Substitutions in a minibinder against a Fusobacterium thioester hydrolase

The target was a YbgC/YbaW family acyl-CoA thioester hydrolase from Fusobacterium.

Target sequence: MFVFNYRIQKDDINYGGHVGNERALLFFQMVRMRFFEFLGVSEMDLGDGNGVIQKNAFVEYNRELFLNDTISIKIVNIEFSKLSFNIKYEIYNESNEKVINGSTLLVCFDYSNRKVKKLPDSFKEKVLKLA

Starting binder sequence: QSPMTYFEAYNRMEELVLEFWKAEREGDKEAMRRVGAEMKEISRANPRLRAFMKKDYPDLMEALQ

All structures and binding effects here are model predictions, and experiments might show something different.

The first design carried V35I, and its predicted binding was on a par with the starting binder, which remained the reference. Position 35 lies in the binder's second helix, where neither valine nor the slightly larger isoleucine made lasting contact with the target.

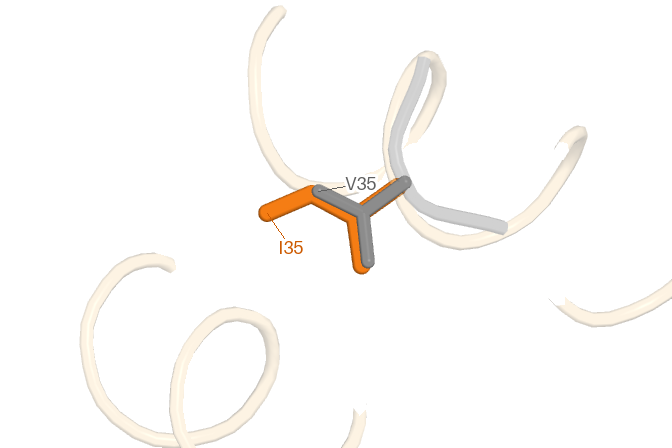
V35I, with no target residue near enough to draw; close-ups show the old side chain in gray, the new one in orange and target residues in blue. These views use one predicted model apiece and draw its polar contacts as dashes; a bond that most other predictions lack is treated as absent in the text.

For predicted binding, E24F was very harmful. Glu24, in the binder's first helix, had formed a salt bridge with Arg7 on a target strand. Phenylalanine has no charge to pair with arginine, which probably mattered, although the modelled complex was too uncertain to show where the ring went.

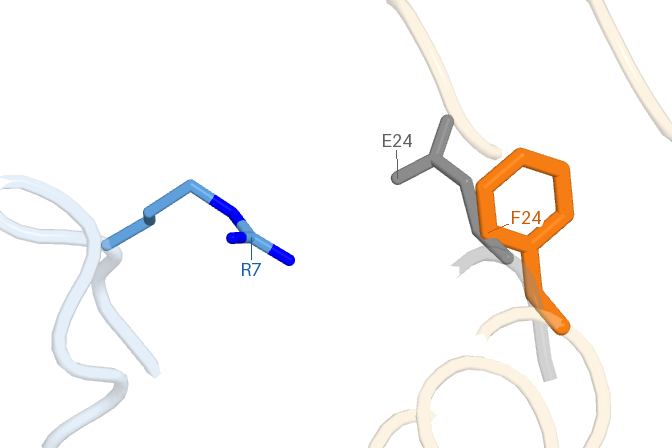
E24F beside the target's Arg7.

When R48K was introduced, predicted binding declined. Arg48, in the binder's third helix, had hydrogen bonded to the backbone of the target's Phe38, while lysine found no stable partner. The positive charge was preserved, so the longer reach and branched tip of arginine seemed to be what counted.

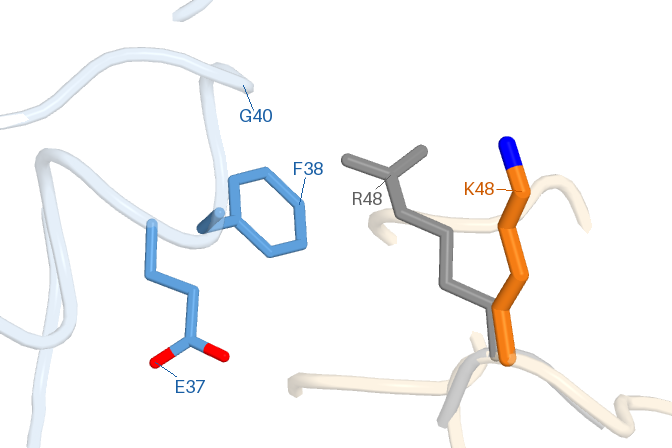
R48K with the target's Glu37, Phe38 and Gly40.

Under R25W, binding was expected to be worse. The binder's Arg25, in the first helix, had made a salt bridge with Glu94 in a target loop. Tryptophan gave up that pairing and made no consistent contact in return.

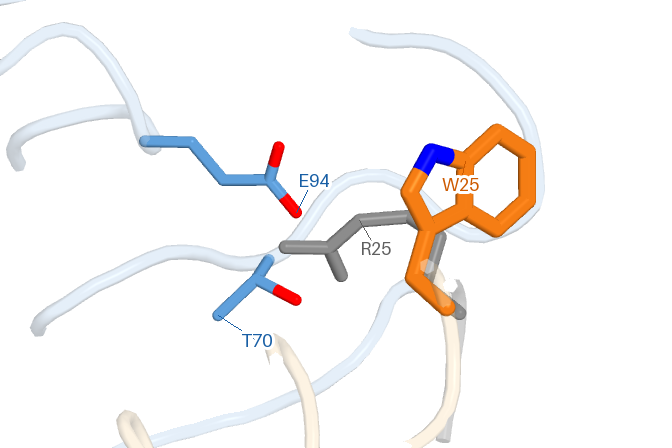
R25W near the target's Thr70 and Glu94.

R25Y was examined next, and the result was a large predicted loss relative to the reference. Like tryptophan, tyrosine dropped the salt bridge to the target's Glu94 without replacing it. Both results suggested that a positive side chain suited this spot better than a ring, but the contacts did not explain why tyrosine cost more.

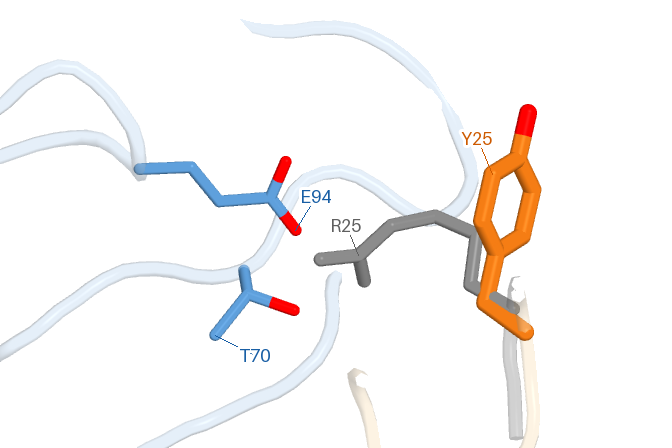
R25Y near the target's Thr70 and Glu94.

E24Y was highly detrimental to predicted binding. As with phenylalanine here, the binder could not be placed reliably on the target. Tyrosine's hydroxyl can form hydrogen bonds, but it was apparently no substitute for a negative charge facing the target's Arg7.

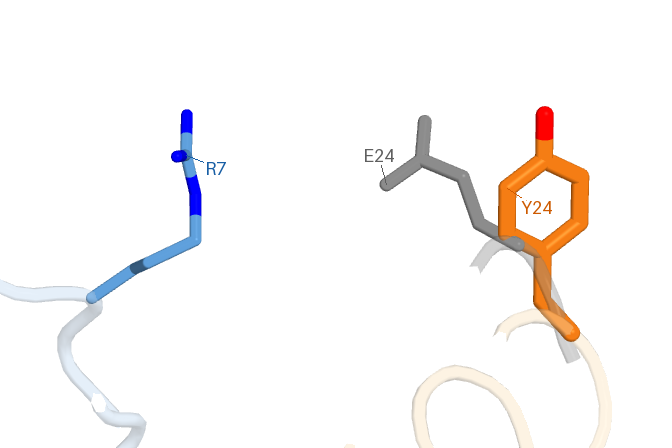
E24Y beside the target's Arg7.

With Y10F in the reference, predicted binding fell sharply. Tyr10, in the binder's first helix, had rested against the target's Phe2 and Phe38 and hydrogen bonded to the backbone of its Val3. Phenylalanine lacks only the hydroxyl, which pointed to that bond as important, though there was no dependable model of the new complex to confirm it.

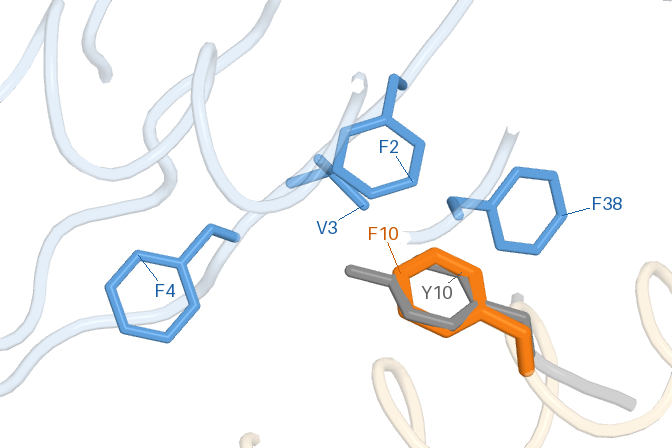
Y10F among the target's Phe2, Val3, Phe4 and Phe38.

Under Y10V, predicted binding was much worse. Valine has neither the ring that lay against the target's phenylalanines nor the hydroxyl that reached its backbone. The binder's position was again uncertain, so the two losses could not be separated.

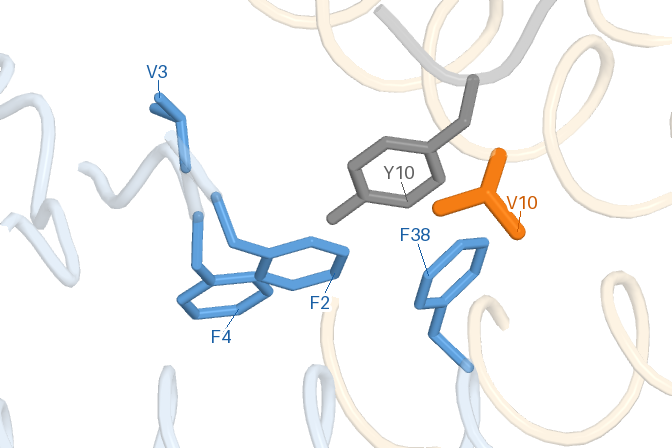
Y10V among the target's Phe2, Val3, Phe4 and Phe38.

For the L18Y design, the prediction was a large loss in binding. Leu18, in the binder's first helix, had sat against the target's Asn5. The larger, more rigid tyrosine may have crowded that strand, but no trustworthy arrangement of the two proteins emerged to show it.

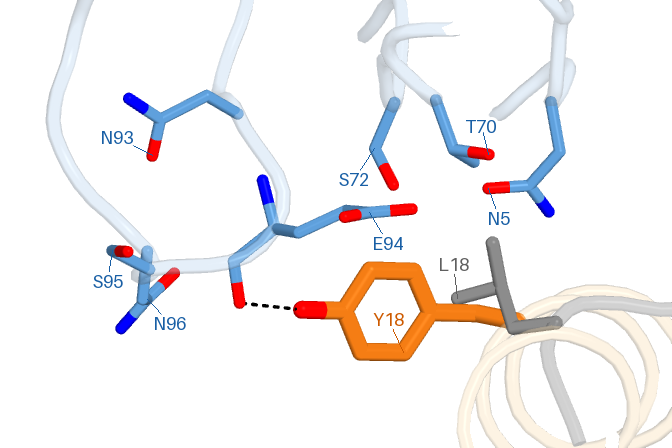
L18Y with nearby target residues, including Asn5, Thr70, Ser72 and Glu94.

D56N was beneficial for predicted binding, and this design became the reference. Asp56, in the binder's third helix, had touched the target's Phe4 and Arg34 and formed a salt bridge with the arginine. Asparagine kept both neighbors and hydrogen bonded to Arg34 and to the target's Glu37. An amide can both accept and donate hydrogen bonds, so it plausibly suited this mixed pair of charges better than an acid, which would repel Glu37. Nearby, the binder's Lys55 settled against Glu37, while its Phe52 lost touch with the target's Phe38.

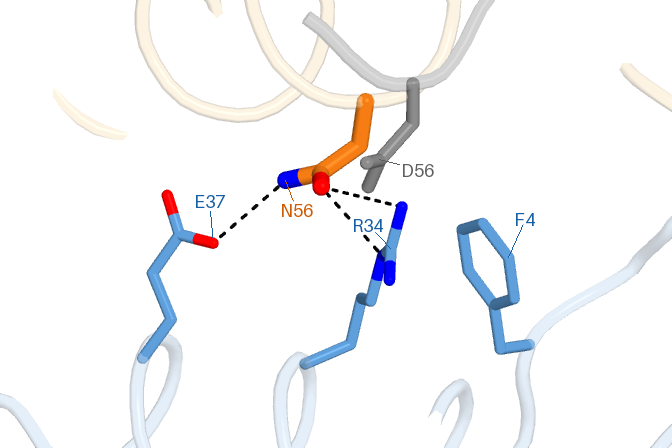
D56N with the target's Phe4, Arg34 and Glu37.

When Y10L was added to this new reference, predicted binding dropped steeply. Leucine still lay against the target's Phe2 and Phe38, but the hydrogen bond to the Val3 backbone was gone. The binder's Glu14 also lost its packing against Val3, and its Asn56 came away from the target's Phe4. Hydrophobic contact alone did not appear sufficient at position 10.

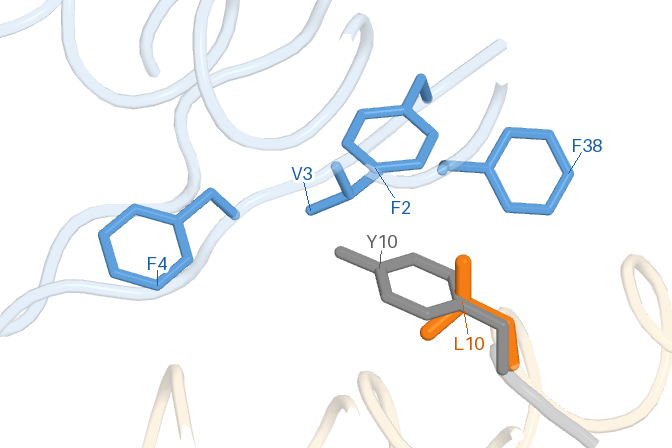
Y10L among the target's Phe2, Val3, Phe4 and Phe38.

Under N11T, binding was predicted to be weaker. Neither residue at this position in the binder's first helix held a contact with the target, so the interface offered no explanation. Threonine branches close to the backbone and may have sat poorly in this part of the helix.

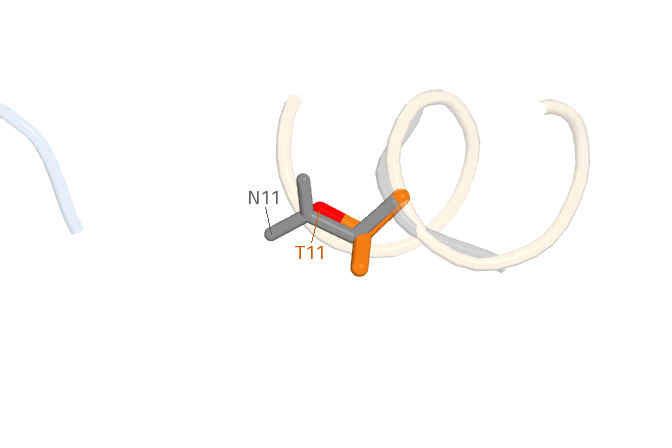
N11T, with no target residue near enough to draw.

R48K was then examined in the binder carrying D56N, and the result was a loss in predicted binding. Lysine only grazed the target's Phe38, where arginine had hydrogen bonded to the backbone. The same result in two backgrounds strengthened the case that charge alone was not enough here.

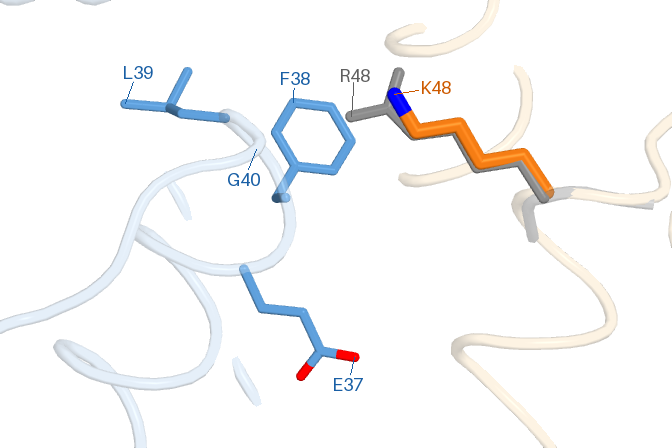
R48K with the target's Glu37, Phe38, Leu39 and Gly40.

For predicted binding, E14Q was strongly beneficial, and it joined D56N in the reference. Glu14, in the binder's first helix, had lain against the target's Val3 and hydrogen bonded to Asn5 through both its side chain and its own backbone. Glutamine kept all this and added a bond to the backbone of Asn5. Its amide can donate to a backbone carbonyl, which a charged glutamate cannot, and it avoids burying a charge against the strand.

That was a likely reason rather than a certain one, since a bond to the Asn5 backbone had also appeared with glutamate in the starting model, and other contacts shifted too. The binder's Phe52 moved from the target's Glu37 to its Phe4, Lys55 no longer lay against Glu37, and Tyr10 lost contact with the target's Phe38.

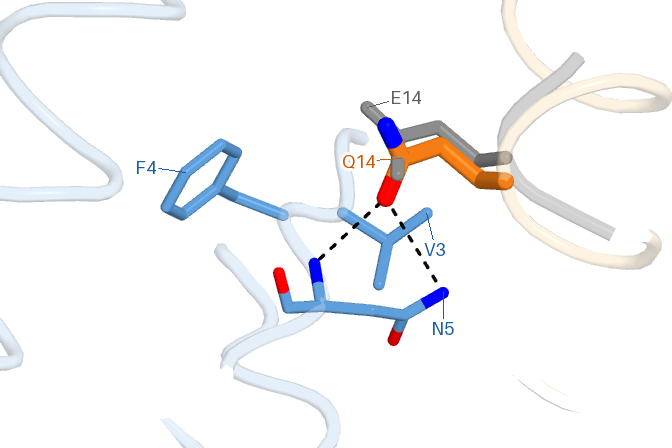
E14Q beside the target's Val3, Phe4 and Asn5.

When N56Q was introduced, predicted binding weakened. In this reference, the binder's Asn56 touched the target's Phe4 and hydrogen bonded to its Arg34. Glutamine kept the bond but leaned on Arg34 instead of Phe4. The binder's Phe52 also left Phe4 for the target's Glu37 and Phe38, and Tyr10 returned to Phe38. The amide was unchanged, so the extra length probably spoiled the fit around Phe4.

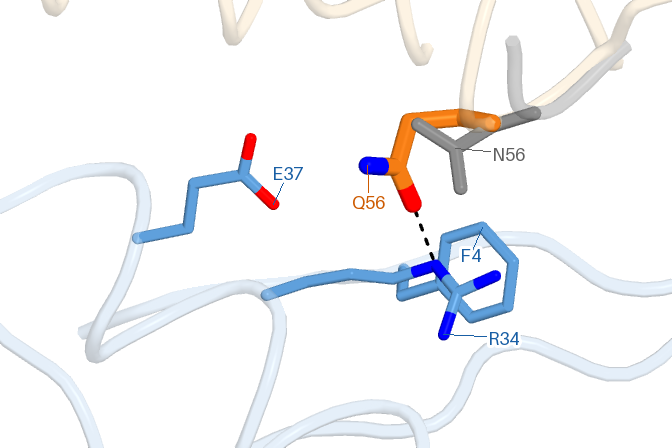
N56Q with the target's Phe4, Arg34 and Glu37.

Under Y10F, now alongside D56N and E14Q, predicted binding was worse, though the drop was smaller than in the starting binder. The ring kept the target's Phe2 and gained its Phe38, while the binder's Phe52 and Asn56 picked up packing against the target's Glu37 and Arg34, respectively. These additions apparently did not make up for the missing hydrogen bond to the Val3 backbone, which no replacement tried for Tyr10 could supply.

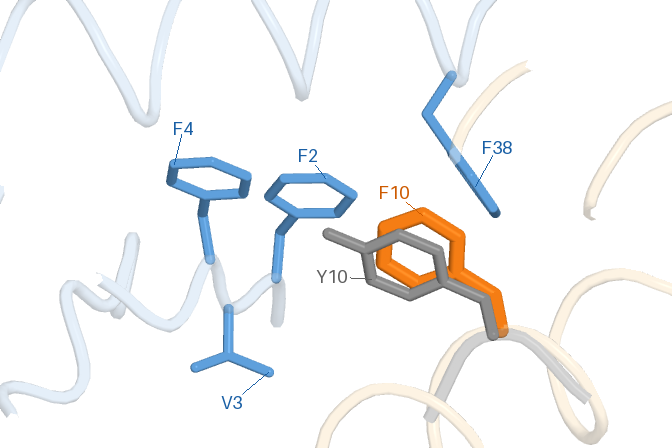
Y10F in the binder carrying D56N and E14Q, among the target's Phe2, Val3, Phe4 and Phe38.

Q1V was examined, and predicted binding matched the reference, so the substitution was not kept. At the binder's loose amino terminus, neither glutamine nor valine engaged the target.

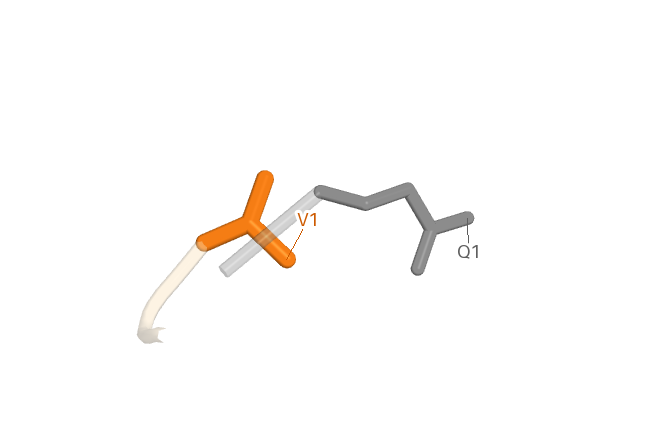
Q1V, with the old binder laid onto the new pose and no target residue near enough to draw.

For predicted binding, F7V was inconsequential, and the reference stayed as it was. Phe7, in the binder's first helix, had touched the target's Phe38 and Leu130. Valine reached only Phe38, and the binder's Tyr10 regained contact with that same ring. The Leu130 contact may have contributed little, or Tyr10 may have compensated for it.

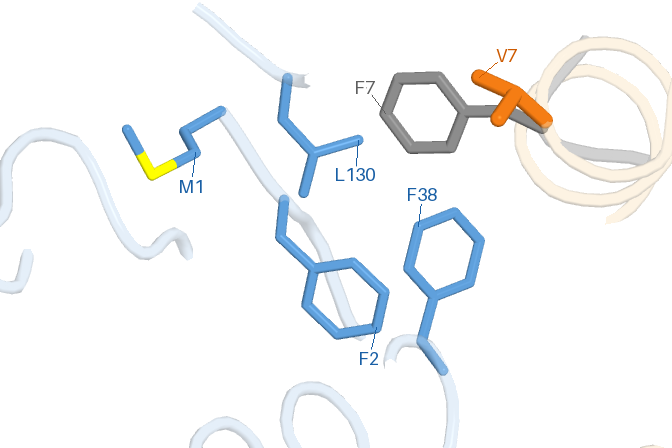
F7V with the target's Met1, Phe2, Phe38 and Leu130.

The best design overall carried D56N and E14Q, each of which replaced an acid with its matching amide. Its interface was modelled with confidence, and it was predicted to bind far better than the starting binder.

Final binder sequence: QSPMTYFEAYNRMQELVLEFWKAEREGDKEAMRRVGAEMKEISRANPRLRAFMKKNYPDLMEALQ

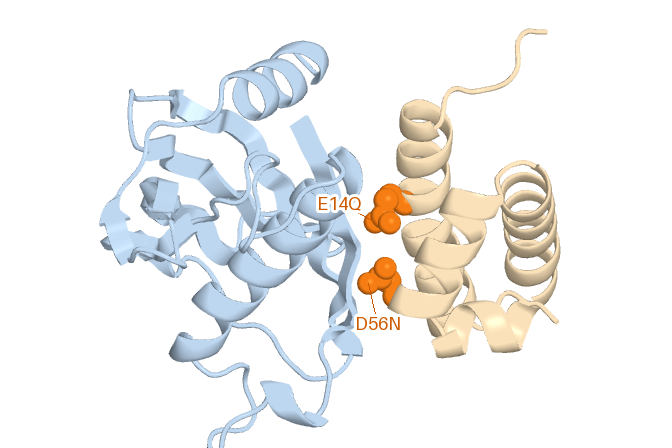
The final complex, with the target in pale blue, the binder in pale orange and the side chains that differ from the start as orange spheres.

Against this target, the predictions favored a binder that hydrogen bonded to the exposed backbone of the strand running from Phe2 to Arg7. On the binder, that meant tyrosine at position 10 for the target's Val3 and glutamine at 14 for its Asn5. Leucine was preferred to tyrosine at 18, and an acid at 24 paired with the target's Arg7. The binder's Trp21 and Tyr57 also lay along this strand, although neither was varied.

Toward the target's helix, the predictions favored arginine at binder position 48 to reach the Phe38 backbone, and a short, neutral amide at 56 between Phe4 and Arg34. The binder's Tyr6, Phe7 and Phe52 supplied aromatic packing. Of these only Phe7 was varied, and a smaller hydrophobic residue served about as well.

The changes to avoid, by these predictions, were removing the hydroxyl at binder position 10, placing rings at 18, 24 or 25, and using lysine at 48, glutamine at 56 or threonine at 11. Arginine was the preferred residue tried at 25, although its salt bridge to the target's Glu94 was absent from the final model. At 14 and 56, amides were favored over acids, even where that meant giving up a salt bridge.